Client: Which surface of the target does this antibody Fv cover?

Consultant: It covers a helix and the following loop on a thioesterase superfamily protein from Anaeromyxobacter, plus a neighbouring strand and parts of other helices. All structures and outcomes here are computed, so real binding may differ.

Client: The target is: MAFRIRQPVRHPDVDRAGIVYFPRFYDFFHRALEDFFTAEVGIPFWDLGDQLKVALPVVRIETDFEKPLQHGDAVTIQLTTLHIGAHSISIRYDVFRPNEADAAASSTIVLCCIEVPAWKKAPIPPEIRAAFEKHRV

The starting design is: VH: QVQLVQSGAEVKKPGSSVKVSCKASGYNFAGGFMHWVRQAPGQGLEWIGVIRADNEVIAYNQKFKGRATITADKSTSTAYMELSSLRSEDTAVYYCARMDPSLGSKAMLFDVWGQGTLVTVSS VL: QIQLTQSPSSLSASVGDRVTITCSASSSVLYLYWYQQKPGKAPKAWIYKTSNLESGVPSRFSGSGSGTDYTLTISSLQPEDFATYYCQQYLPGTATFGGGTKVEIK

Modelled complex:
Amino acid sequence: MAFRIRQPVRHPDVDRAGIVYFPRFYDFFHRALEDFFTAEVGIPFWDLGDQLKVALPVVRIETDFEKPLQHGDAVTIQLTTLHIGAHSISIRYDVFRPNEADAAASSTIVLCCIEVPAWKKAPIPPEIRAAFEKHRV
Amino acid sequence: QVQLVQSGAEVKKPGSSVKVSCKASGYNFAGGFMHWVRQAPGQGLEWIGVIRADNEVIAYNQKFKGRATITADKSTSTAYMELSSLRSEDTAVYYCARMDPSLGSKAMLFDVWGQGTLVTVSS
Amino acid sequence: QIQLTQSPSSLSASVGDRVTITCSASSSVLYLYWYQQKPGKAPKAWIYKTSNLESGVPSRFSGSGSGTDYTLTISSLQPEDFATYYCQQYLPGTATFGGGTKVEIK
């Protein structure tokens, strides 16, 4: 199962050639994650520290860029769960240009669950685990 | 002033579809979430699903997956809920309700509701 | 999805009475919300995040609870409190409502 969002490619996202500047992909992925938390977890991502006393820092990113994204495209960003450990979540992001079946970019991003303010590894809260399990491949 | 104004009451036959609209004003419609909730006569509230218009994030109550379609039109600040293959038990008042994640401690609250749209399914 | 069971389903009480409505979840929840609905009207936001009163809600209302057990309390019932009250939660990513508690004034 996959969680999907539409992401328009806007003027600030592109370089002089009209192609998405590569760091913008990670802003797209993070925004997808924020909406995943609001809609699929039911807890705003920025409120995790106050509500659950945890944070989910990124500890690993691997990204393949296959095709450019251009100003004016409305791409689909697909979020799936590759793996959920006791303390970590491996998330796959696939970016699709309109009407294309092959991804223009794919990224695996690993989050680690830590207790705040102590900054030590913590179990993934049940609310978060349940939402990511629903979207496991 | 935030307002949600819904389309008028509808009478439908079993097996048909209905599309209810919810026009929003007074806030950033595209950045908010719009929920749909129904209430059968004399019964409680039942959640149908949610949409965020600016990125088309959508989630459905599993009960309605396959029959309910939630859409939004940013240019008119209007959300829509379509329910297909109607049955008599789909007779209900259908509400839209706003959830604005930017409101801090109220981020998950359904804080503004439309007036409701009565859909009657009868033969 | 998480089931919310409200108790009682209806009650009658006199003006000035203390009224307590319970909401029990089938598993632990984090955010619990309450809505007031008067006959023929849309629900109104009433209490958010378990214990916070929405703007305009009289101070005689309070909410409390944690885990699976939550309450809405009216310390001194007034005639305008005649309504049905619904609890609601959104974990994980599915909004569910209690069955409602109808409060009638004798």

Numbering runs sequentially along each chain. Should I worry that heavy-chain F to V at position 33 might wreck binding?

Consultant: Yes, binding is predicted to worsen sharply. In CDR-H1, F33 rests against the target's helix at T38. Valine probably cannot reach as far, though this mutant has no reliable pose to inspect.

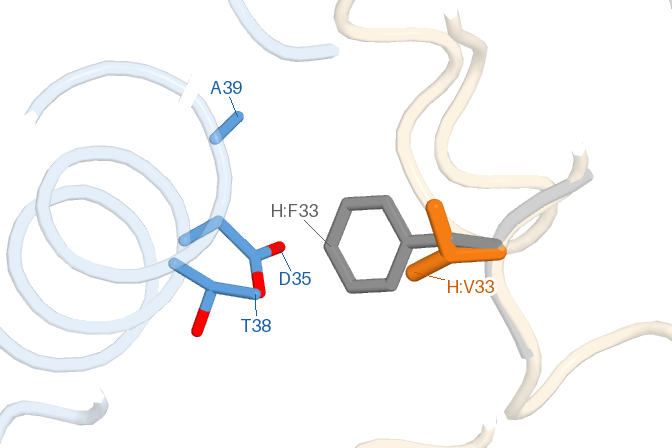
Heavy-chain F to V at position 33 is overlaid on the earlier pose, old side chain gray and new orange, with target D35, T38 and A39 blue. The close-ups each come from a single predicted structure, whose polar contacts are dashed; the text counts only contacts that most of the models share.

Client: Are heavy-chain R to D at position 52 and M to G at 108, plus light-chain Y to I at 90, likely to hurt?

Consultant: Yes, badly, and the predicted placement becomes uncertain. Heavy-chain R52 forms a salt bridge with target D35, which aspartate would likely repel. Heavy-chain M108 covers target T38, G42 and P44, while light-chain Y90 hydrogen-bonds to the target's A39 backbone. Any of these replacements could be responsible.

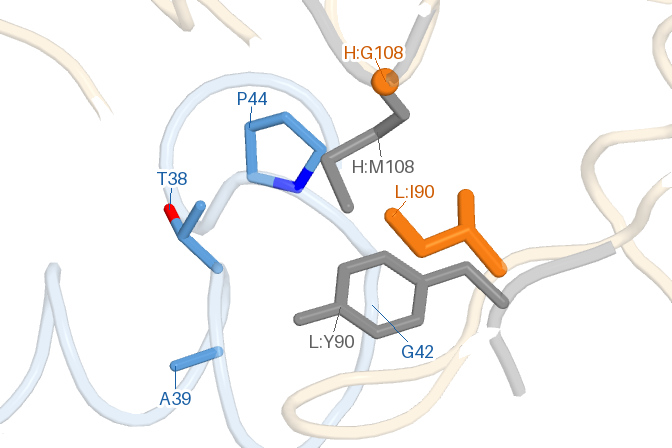
Heavy-chain M to G at position 108 and light-chain Y to I at 90 are overlaid on the earlier pose near target T38, A39, G42 and P44.

Client: Does binding rise after heavy-chain F to L at position 33?

Consultant: No, predicted binding falls steeply, leaving no dependable pose. Leucine keeps the hydrophobic character, so the site beside target T38 seems to need a broad, flat ring.

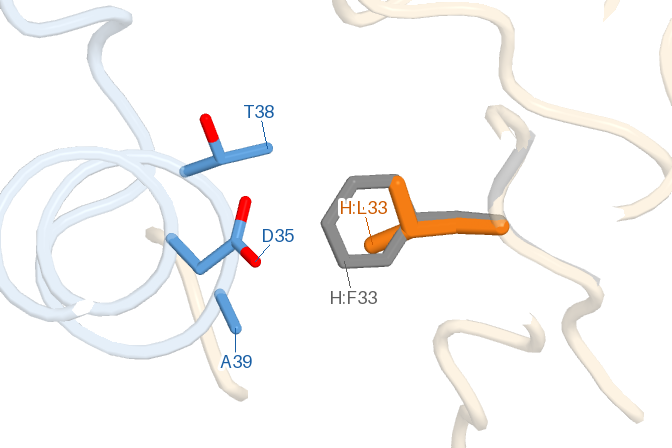
Heavy-chain F to L at position 33 is overlaid on the earlier pose near target D35, T38 and A39.

Client: Would heavy-chain V to F at position 57 hurt the binder's grip?

Consultant: Yes, the modelled grip weakens greatly. This CDR-H2 valine nestles against target F3, I5 and D35. A ring may crowd that space, but the mutant's placement is too uncertain to tell.

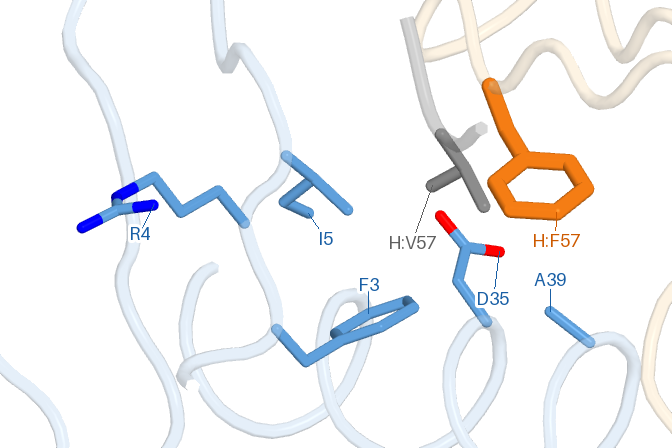
Heavy-chain V to F at position 57 appears with target F3, I5 and D35.

Client: I'm worried about heavy-chain F to W at position 33. Should I be?

Consultant: No, it is predicted to enhance binding. The larger ring keeps target T38 and extends to D35 and A39, plausibly covering the helix better. Heavy-chain D54 also gains a salt bridge with target R10. This becomes the working design.

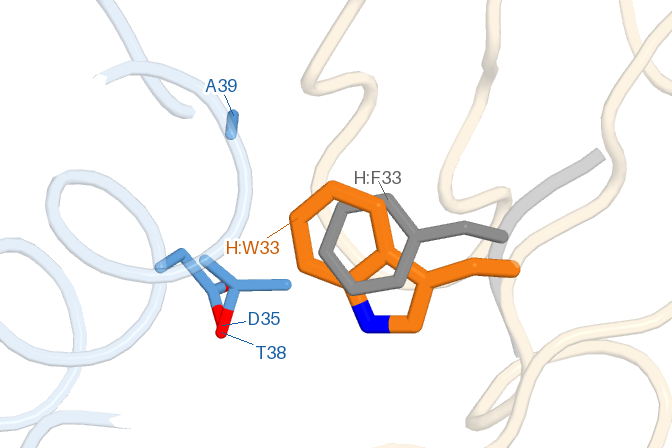
Heavy-chain F to W at position 33 appears with target D35, T38 and A39.

Client: Is heavy-chain W to R at position 33 likely to harm the interaction?

Consultant: Yes, the expected harm is severe, and no trustworthy pose emerges. Although target D35 is acidic, a flexible positive side chain apparently cannot substitute for the ring's packing. W33 stays.

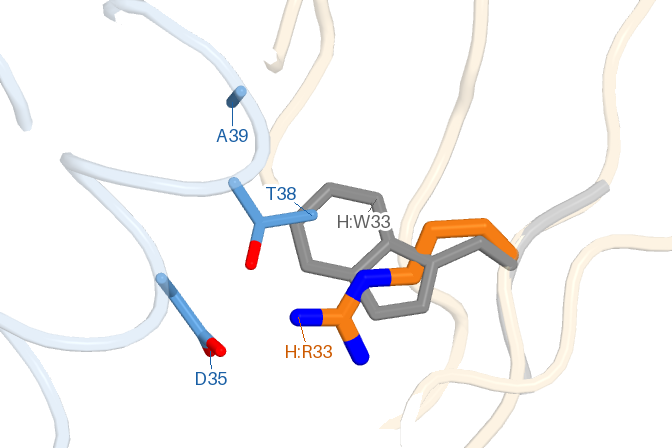
Heavy-chain W to R at position 33 is overlaid on the earlier pose near target D35, T38 and A39.

Client: Does heavy-chain G to V at position 104 raise binding?

Consultant: No, predicted binding stays flat. This CDR-H3 glycine only grazes target W46. Valine packs against it, but heavy-chain A107 shifts from target W46 to P44, so the contacts may simply trade off. Glycine stays.

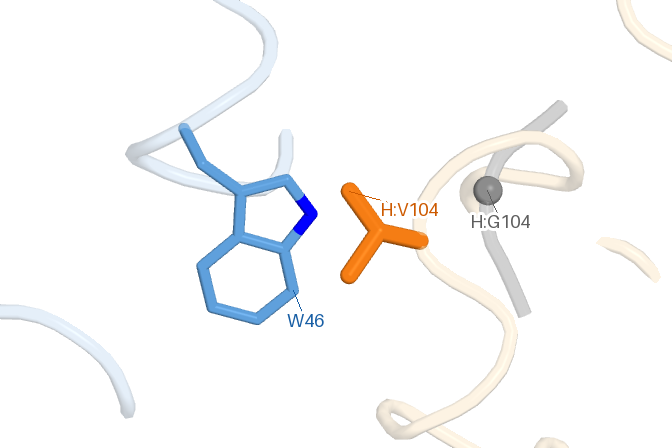
Heavy-chain G to V at position 104 appears with target W46.

Client: Would heavy-chain R to A at position 52 loosen the grip?

Consultant: Yes, it is predicted to weaken binding. Alanine loses both the packing and the salt bridge with target D35, suggesting that this CDR-H2 position needs reach and positive charge.

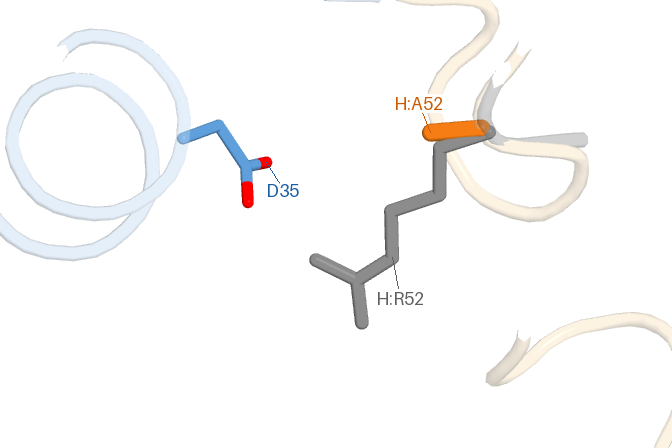
Heavy-chain R to A at position 52 appears with target D35.

Client: Should heavy-chain G to E at position 104 worry me?

Consultant: No, it seems to leave predicted binding alone. Glutamate finds no lasting partner, and heavy-chain A107 loses target W46 without evident cost. The working design is unchanged.

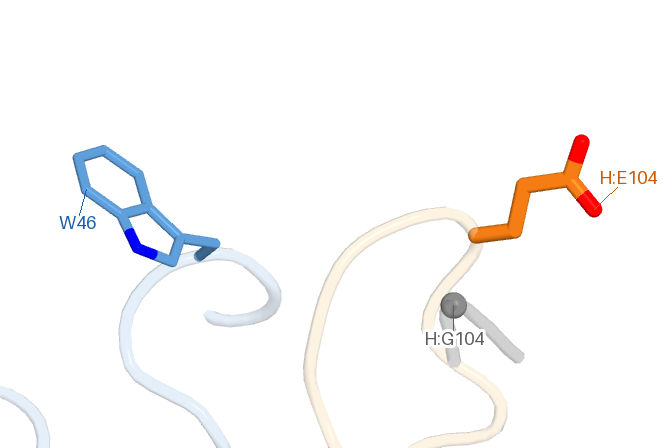
Heavy-chain G to E at position 104 appears with target W46.

Client: Could heavy-chain P to L at position 101, with light-chain Y to L at 31 and G to K at 93, hurt the interaction?

Consultant: Yes, predicted binding suffers heavily, without a credible pose. In the working design, heavy-chain P101 meets target T38 and hydrogen-bonds through its backbone to W46. Light-chain Y31 touches target Q51, and light-chain G93 pairs backbones with target V41. Lysine might disrupt that close approach, but its effect isn't isolated.

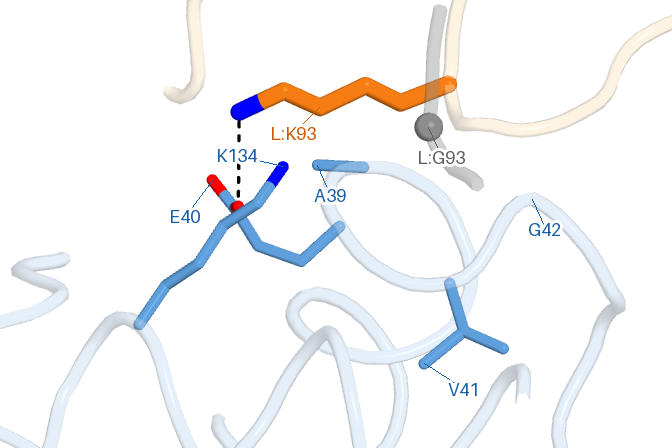
Light-chain G to K at position 93 appears with target E40, V41 and K134.

Client: Does binding rise with heavy-chain R to K at position 52, D to E at 54 and G to D at 104?

Consultant: Yes, predicted binding rises, and all three carry forward. K52 and E54 preserve the salt bridges to target D35 and R10 respectively, while D104 has no stable partner. Heavy-chain P101 and A107 gain target P44, but other contacts disappear, so the cause is unclear.

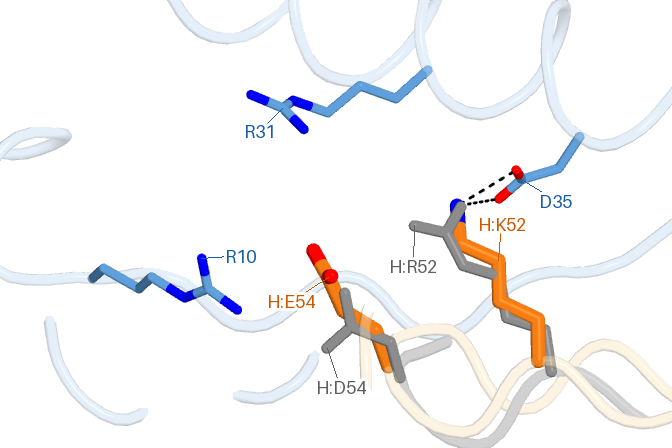
Heavy-chain R to K at position 52 and D to E at 54 appear with target R10, R31 and D35.

Client: Would heavy-chain L to Y at position 103 and D to G at 104, plus light-chain P to A at 92, hurt the grip?

Consultant: No, the modelled grip improves, making this the working design. Heavy-chain Y103 lies against target W46, which leucine only brushed, while G104 stays unengaged. In CDR-L3, A92 bonds to the target's V41 backbone, and neighbouring G93 switches to target E40. Aromatic packing and a backbone freed from proline may both contribute.

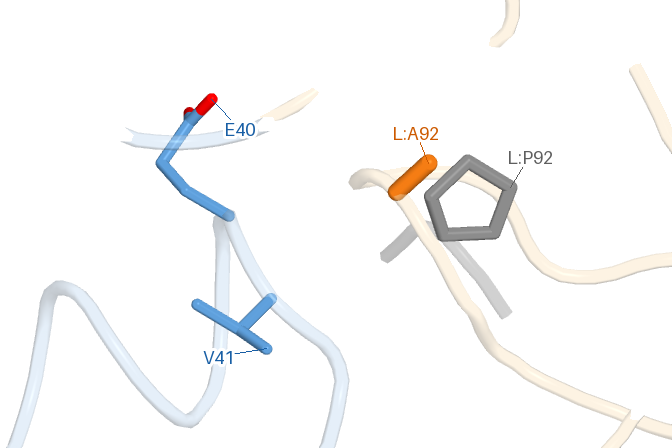
Light-chain P to A at position 92 appears with target E40 and V41.

Client: Should I worry about heavy-chain Y to W at position 103, with light-chain Y to F at 31 and A to I at 92?

Consultant: No, computed binding is about the same. Heavy-chain W103 largely loses target W46, while light-chain I92 keeps the backbone bond and adds target A130, perhaps compensating. Light-chain F31 still meets target Q51. None carries forward.

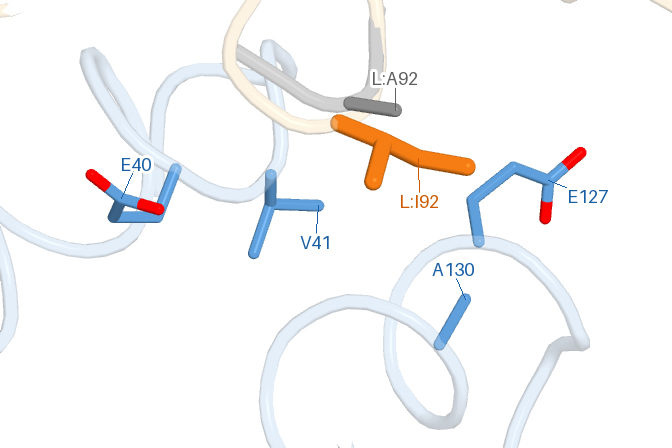
Light-chain A to I at position 92 appears with target V41 and A130.

Client: Are heavy-chain K to Y at position 52 and E to S at 56, plus light-chain Y to F at 31, likely to hurt?

Consultant: Yes, predicted binding drops sharply. Heavy-chain Y52 touches target D35 but cannot form the salt bridge. Heavy-chain S56 and light-chain F31 retain target R6 and Q51 respectively, although heavy-chain V57 loses target I5. The missing positive charge is a plausible cause, given the alanine mutant.

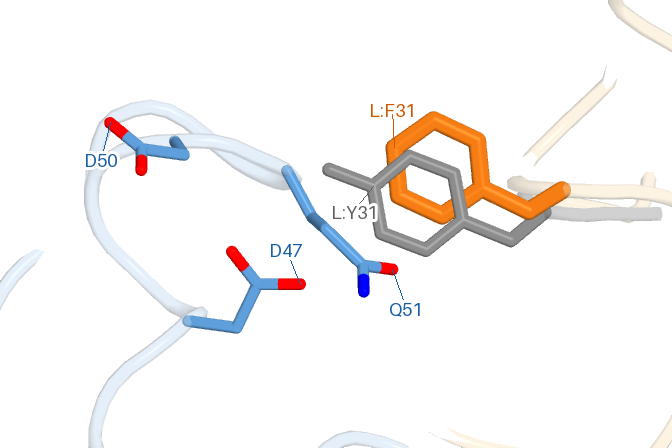
Light-chain Y to F at position 31 appears with target D47, D50 and Q51.

Client: Does binding rise after heavy-chain P to V at position 101?

Consultant: Yes, it is predicted to rise, and the replacement is kept. Valine maintains packing against target T38 and P44 and adds a backbone hydrogen bond to W46. Proline makes such a bond in an earlier working design, so valine may simply help CDR-H3 settle into position.

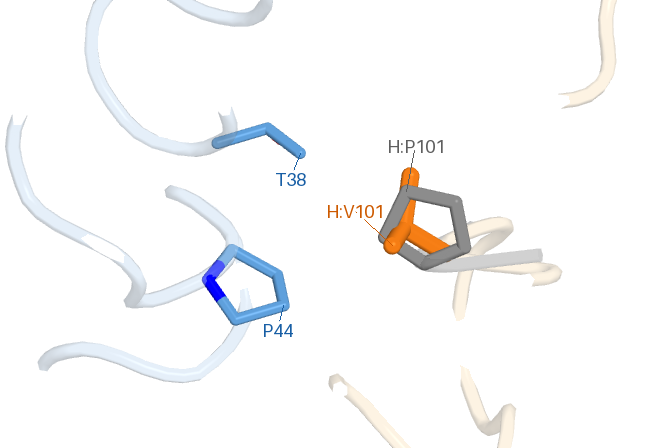
Heavy-chain P to V at position 101 appears with target T38 and P44.

Client: Which design is best overall?

Consultant: The current working design, predicted to bind far better than the start. It carries heavy-chain W33, K52, E54, V101 and Y103, and light-chain A92.

Its sequence is: VH: QVQLVQSGAEVKKPGSSVKVSCKASGYNFAGGWMHWVRQAPGQGLEWIGVIKAENEVIAYNQKFKGRATITADKSTSTAYMELSSLRSEDTAVYYCARMDVSYGSKAMLFDVWGQGTLVTVSS VL: QIQLTQSPSSLSASVGDRVTITCSASSSVLYLYWYQQKPGKAPKAWIYKTSNLESGVPSRFSGSGSGTDYTLTISSLQPEDFATYYCQQYLAGTATFGGGTKVEIK

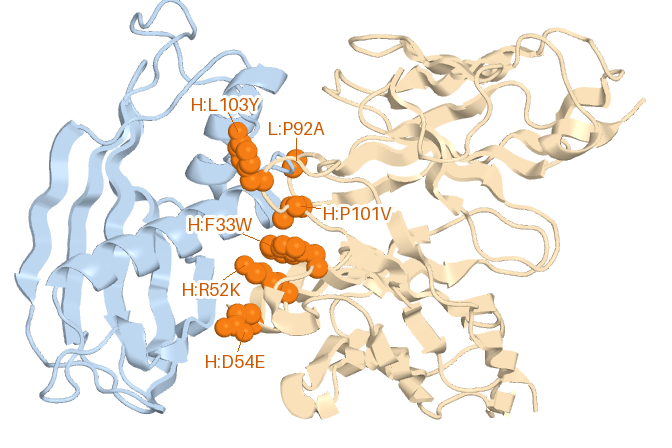
The final complex shows the target pale blue, the binder pale orange and side chains differing from the start as orange spheres.

Client: What does this target want from a binder?

Consultant: On the heavy chain, the predictions favor a large aromatic at 33 against the helix, a positive charge at 52 for target D35, and an acid at 54 for target R10. They favor compact valines at 57 and 101 and, less certainly, tyrosine at 103 against target W46. Position 104 is tolerant.

In the favored light chain, L30 and L91 cover target I43, K49 pairs with target D47 and D50, and Y90, A92 and G93 hydrogen-bond to the target backbone from A39 to V41.

The predictions argue against a non-aromatic residue at heavy-chain 33, losing the positive charge at 52, or a bulky ring at 57.